# Mutating a nanobody against a DUF1311 protein

The surface this nanobody covers is mostly helical, with exposed hydrophobic side chains among polar ones and a few loop residues alongside. It belongs to a DUF1311 domain-containing protein from Pseudomonadota.

Target sequence: MSKPIRLSFIAFVLYSPFAFAEPLPKSAKEAGARYAQALGAAETCDGLRVGKMAEALKNEFSGNDLKAFNAQAADVYASWQKVKNCSRPLDPNPCRIMIQLSCQSAVSEIGPEGSAIPHLLEIGGH

Starting nanobody: QVQLVESGGGLVQPGGSLRLSCVASGFTFSRYAMNWFRQAPGKEREFVAGVVAGSGTTYYADSVKGRFTVSRDDAKNTVYLQMNSLKPEDTGVYYCKRVVSAFGDDLWGQGTQVTVSS

Predicted structure:
Amino acid sequence: MSKPIRLSFIAFVLYSPFAFAEPLPKSAKEAGARYAQALGAAETCDGLRVGKMAEALKNEFSGNDLKAFNAQAADVYASWQKVKNCSRPLDPNPCRIMIQLSCQSAVSEIGPEGSAIPHLLEIGGH
Amino acid sequence: QVQLVESGGGLVQPGGSLRLSCVASGFTFSRYAMNWFRQAPGKEREFVAGVVAGSGTTYYADSVKGRFTVSRDDAKNTVYLQMNSLKPEDTGVYYCKRVVSAFGDDLWGQGTQVTVSS
């Protein structure tokens, strides 16, 4: 094999787990929201766990960006606690649907093939 | 500036149809799930329908399943709610929401009124 598969500048950028998954401007707040989505979904949804990329994402921020990250993460995590603790004893279907929607959205957006940021959330019984 | 603007509400007779639109600006629309909620007078907002980013999977409240269809057009930064076979109990203000959790106070539109009445 005289020509190894090379990662050119463009190919390397295409395979970076973070370079194409994160939006421009305000990414610290959006990253914080996604970080908390991973934590909340792992606590709420069966068969999900926080992926290693969640802490890697947080570690990309410092200073005022980390403050924005943490503030947004706190708000989103509190919202996930409302999802987890949803209770309507006389009519449980709205809670069931909200939990199902929240969990499926998390897998689709931040799971292993997540359309927003992959690998913040992993499937598996850990 | 980041915003959501709903439109397409109105007065309609039972059995009629409406199509709601929600146009997003100021953020990367294709990376967010989008939900529709509604609020009748004196009641809390309730989930109606949602569409996830990427896969486009849709979810519906039991009360609207089979009658309403949610869809999205990422090229137009727009989420739609097609409402068929409308009933008086569908009356309310309809809101779209950008979602990172089902209950979070993320980004809401101002709402559009739907009134189903004889």

Numbering runs sequentially along each chain, with no antibody scheme. Every structure and every effect on binding here is computed, and none is measured.

At the start, CDR1 meets target R34, E109 and A116, while CDR2 lies along the target helix from L101 to S108. CDR3 reaches from target A33 across V76, W80 and V83 to M98, which the binder's framework residues F37 and F47 also touch. Each mutant is built on the best design so far, called the reference, and compared with it.

## Y59D

Binder Y59, in CDR2, rests against target L101 and Q104. The calculations indicate that Y59D disfavors complex formation, so the reference stays. The mutant has no reliable pose to inspect, but a short, charged aspartate is probably a poor substitute for a ring lying on a leucine.

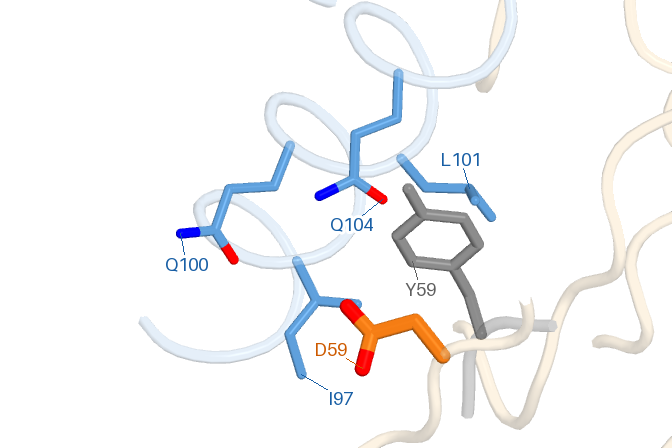
Y59D beside target I97, Q100, L101 and Q104, with the old side chain gray, the new one orange and the target blue. These views use one predicted model apiece and draw its polar contacts as dashes; the text follows the consensus of the predictions, so the two can differ.

## V100F

In CDR3, V100 touches target A33 and V76 and makes a backbone hydrogen bond to target W80. Once V100F is in the sequence, predicted affinity is much higher, and this mutant becomes the reference. The phenylalanine keeps those contacts and also reaches target R34, so it probably fills the space between the helices more fully. The gain comes despite a lost salt bridge between binder D62 and target R96.

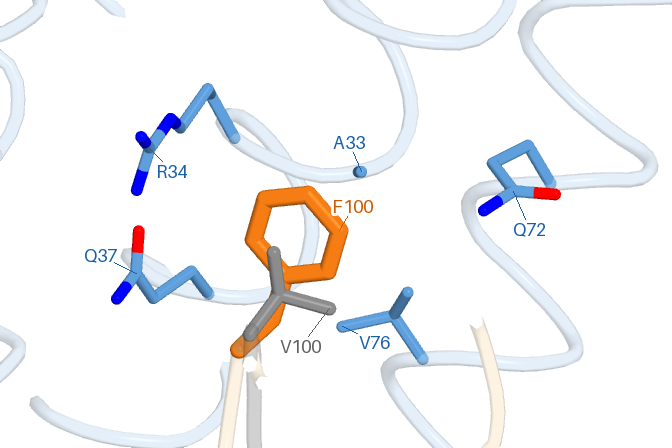
V100F among target A33, R34, Q37, Q72 and V76.

## R31N and G54N

R31, in CDR1, bonds through its backbone to target R34 and leans on target A116, while G54, in CDR2, only grazes target S108. Between the reference and this double mutant, the better predicted binder is the mutant, and both mutations are carried forward.

N31 keeps the arginine's contacts without placing a positive charge near target R34. N54 adds hydrogen bonds to target S108 and S115, and binder N35 comes to touch target L101. Either mutation could account for the gain.

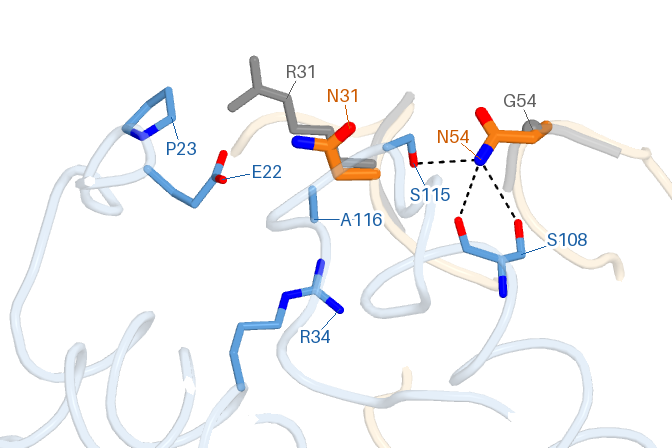
R31N and G54N with target E22, P23, R34, S108, S115 and A116.

## F100V

This reversion removes the CDR3 ring that lies against target A33, R34 and V76. The mutant's predicted affinity is similar to that of the reference, which keeps F100. Valine retains target V76 and the backbone bond to target W80, but loses the other two contacts. The contacts do not explain why the ring now matters so little; perhaps the two new asparagines compensate.

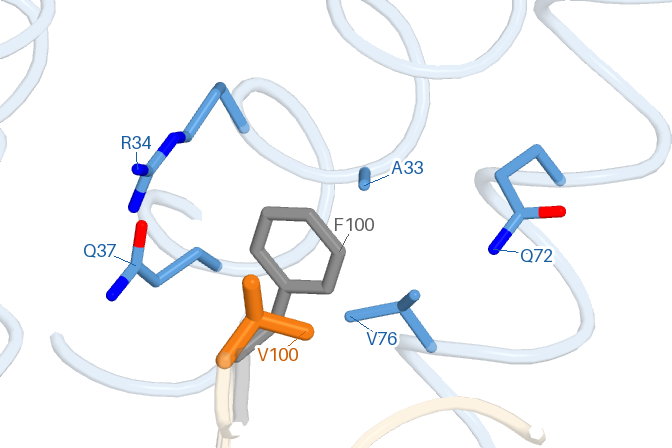
F100V among target A33, R34, Q37, Q72 and V76.

## F100G

Here the same ring, on target A33, R34 and V76, gives way to glycine. By the calculations, F100G strongly disfavors the complex, and it is dropped. No dependable pose emerges. Since valine is tolerated, the position seems to need some hydrophobic bulk, and glycine may also make CDR3 too flexible.

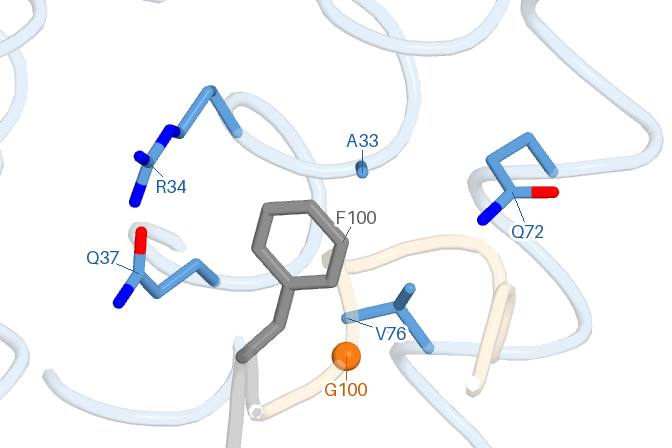
F100G laid onto the reference pose, with target A33, R34, Q37, Q72 and V76.

## S101R and D106N

Both sites are in CDR3: S101 hydrogen-bonds to target S79 and touches target W80, while D106 has no consistent partner. With these mutations in place, expected affinity is much lower, and neither is kept. The pose is too uncertain to read. Arginine may crowd the serine's site, or losing the aspartate may disturb the loop, but the two effects cannot be separated.

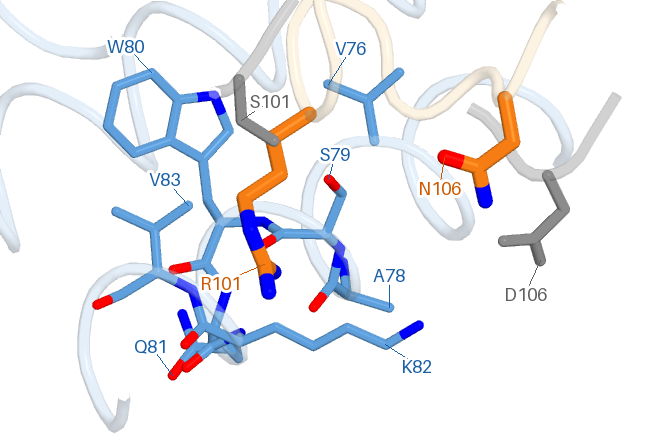
S101R and D106N laid onto the reference pose, near target V76 and A78 through V83.

## N31R and F100V

This mutant reverts both N31, which meets target R34 and A116, and F100, which covers target A33, R34 and V76. Of the two designs, the reference is by far the better predicted binder and remains in place.

R31 keeps the asparagine's contacts and adds target E22, but V100 holds only its backbone bond to target W80, and binder N54 loses its bond to target S115. Because F100V alone is about neutral, the comparison points to N31R as costly, at least when valine occupies position 100. Repulsion from target R34 is one possible cause.

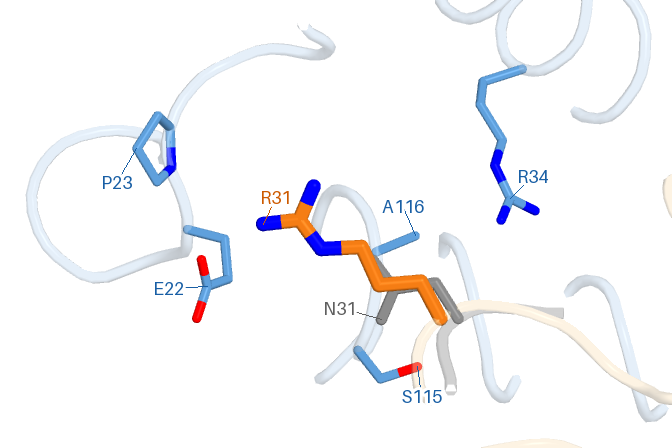
N31R near target E22, P23, R34, S115 and A116.

## Y59R

In the current reference, binder Y59 lies across target I97, Q100 and L101 and hydrogen-bonds to target Q104. Predicted affinity for the Y59R mutant is lower, so the tyrosine stays. Arginine preserves the hydrogen bond but gives up all three packing contacts, which suggests that the ring's flat face matters beyond any polar interaction.

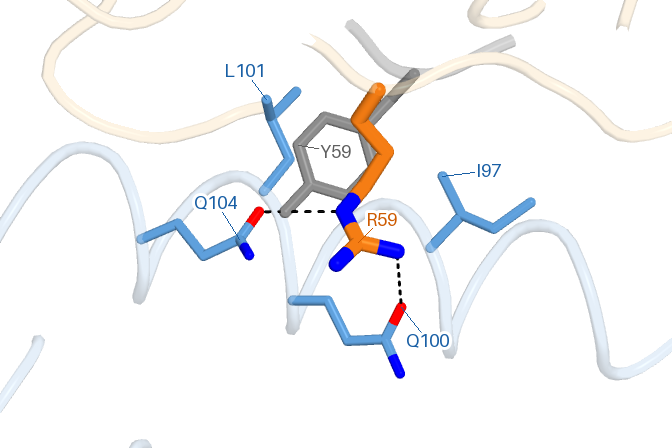
Y59R beside target I97, Q100, L101 and Q104.

## Y59S and F103W

Y59, on the target helix from I97 to Q104, changes together with F103, the CDR3 residue against target K82, V83 and M98. The calculations weigh heavily against complex formation for this pair, and the reference stands. Serine scarcely reaches target L101 and Q104, while tryptophan keeps target K82 and M98 but loses V83. Thinner packing at either site could be responsible.

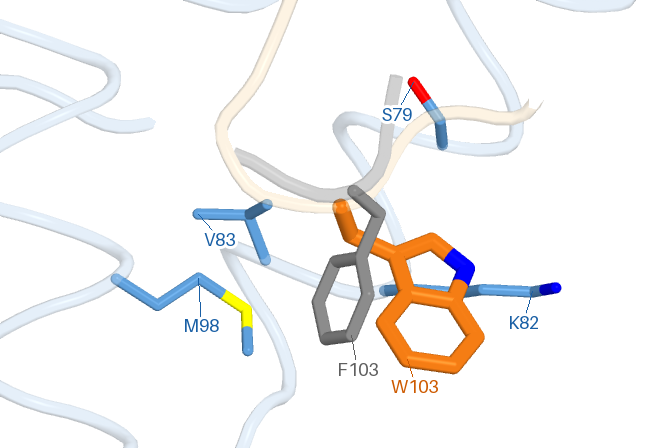
F103W with target S79, K82, V83 and M98.

## Y32Q and Y59W

In CDR1, Y32 hydrogen-bonds to target E30 and rests on target R34; Y59 covers target I97, Q100 and L101 and bonds to Q104. Once both are replaced, predicted affinity falls sharply, and the mutant is set aside. It yields no trustworthy pose. Glutamine removes one ring and tryptophan enlarges the other, so this does not tell us whether tryptophan alone would fit at position 59.

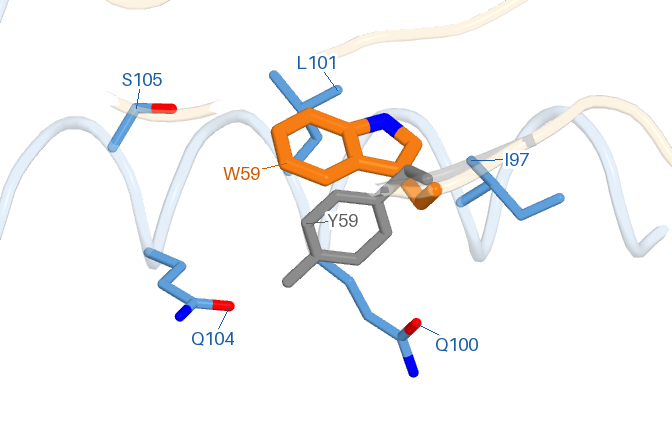
Y59W laid onto the reference pose, with target I97, Q100, L101, Q104 and S105.

## S101Y

Binder S101 sits against target W80 with a hydrogen bond to target S79. Of the reference and S101Y, the reference is predicted to bind better and is retained.

The tyrosine loses the bond to target S79 and lies on target A33, R34, Q37 and V76, largely the patch that binder F100 uses in the reference. Binder F37 and F47 let go of target M98, and binder N35 leaves target L101. The ring apparently shifts CDR3 at the expense of packing elsewhere.

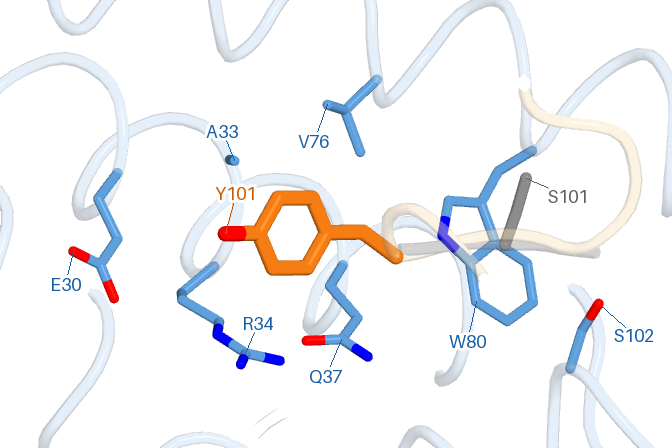
S101Y with target E30, A33, R34, Q37, V76, W80 and S102.

## S101N

The same serine, next to target S79 and W80, now becomes asparagine. This mutant's predicted affinity is higher, and it takes over as the reference. N101 keeps the hydrogen bond and packs against target S79, W80 and V83. Binder F100 gains contact with target Q37, moving its backbone bond there from target W80. A modestly larger polar group seems to fill the site while keeping its partner.

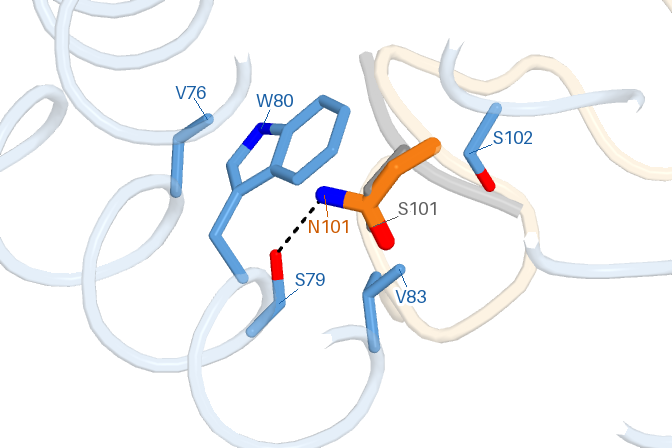
S101N with target V76, S79, W80, V83 and S102.

## N101T

Binder N101 bonds to target S79 and fits against target W80 and V83. In the calculations, N101T strongly disfavors the complex, so asparagine stays. Threonine merely brushes target V76, and binder F100 loses its packing on target Q37. Serine manages the bond to S79 with a similar hydroxyl, so the likely problem is threonine's branching next to the backbone.

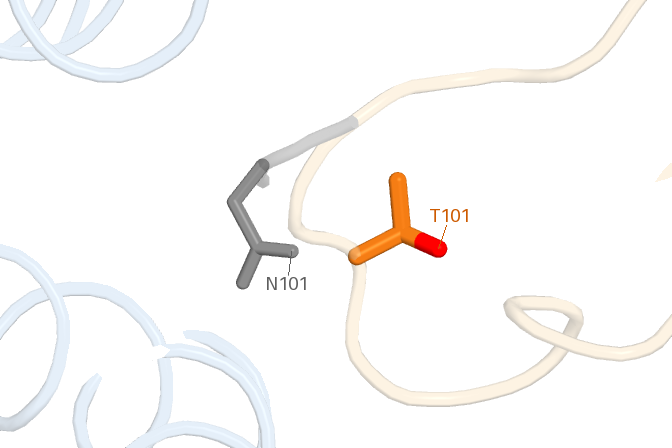
N101T with the reference binder laid onto the mutant's pose, where no target residue is near enough to draw.

## N35G

N35, at the end of CDR1, touches target L101. With N35G in the sequence, expected affinity is lower, and the reference is unchanged. Glycine makes no lasting target contact, and probably leaves a gap beside the leucine or weakens support for the binder's loops.

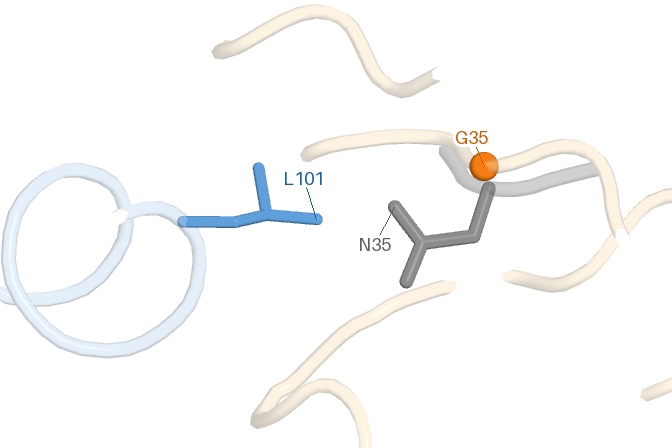
N35G beside target L101.

## N101F

Phenylalanine replaces the CDR3 asparagine that contacts target S79, W80 and V83. Between this mutant and the reference, the much stronger predicted binder is the reference, which is kept. Like tyrosine, the ring moves onto target A33, R34, Q37 and V76 with no bond to S79, and binder N35, F37 and F47 suffer the same losses at target L101 and M98. The repeated pattern suggests that an aromatic residue here pulls the loop out of register.

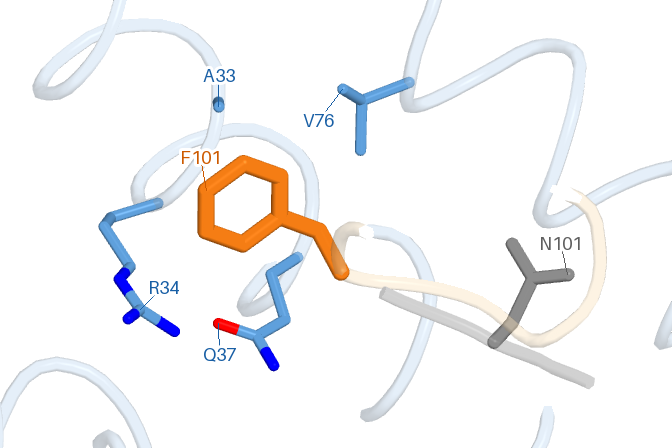
N101F with target A33, R34, Q37 and V76, the reference binder laid onto the mutant's pose.

## The resulting design

The best design overall carries R31N, G54N, V100F and S101N. It is predicted to bind far better than the starting nanobody, with a confidently modelled interface.

Final sequence: QVQLVESGGGLVQPGGSLRLSCVASGFTFSNYAMNWFRQAPGKEREFVAGVVANSGTTYYADSVKGRFTVSRDDAKNTVYLQMNSLKPEDTGVYYCKRVFNAFGDDLWGQGTQVTVSS

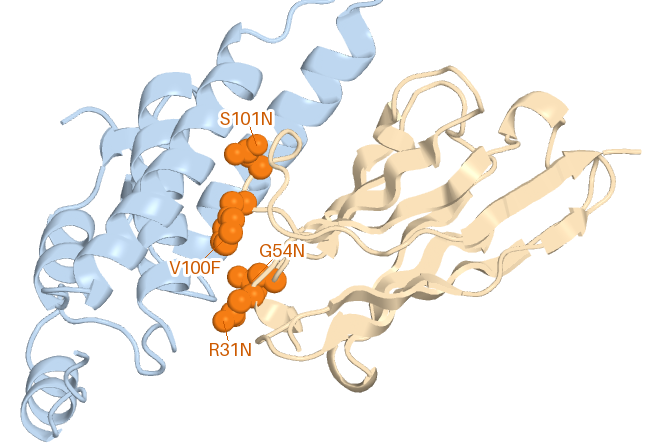
The final complex, with the target pale blue, the binder pale orange and the mutated side chains as orange spheres.

## What this target wants

The predictions favor a binder that covers the hydrophobic patch at target I97, M98 and L101. Binder N35, F37, F47, Y59 and F103 share that job, although the two framework rings are never mutated and F103 is never changed alone. Tyrosine is preferred at position 59 over either charged replacement.

In CDR3, they favor a hydrophobic side chain at position 100, facing target A33 and V76. Phenylalanine is the safer choice, though valine suffices alongside N31 and N54. Position 101 does best with a compact polar residue that bonds to target S79, asparagine ahead of serine. At the edge, the favored pair is N31 by target R34 and N54 by target S115, with the separate value of N54 unresolved.

The predictions argue against glycine at binder positions 35 and 100, threonine or an aromatic ring at 101, and arginine at 31 combined with valine at 100. New contacts appear to be a poor trade when they cost the binder its hold on target M98 and L101.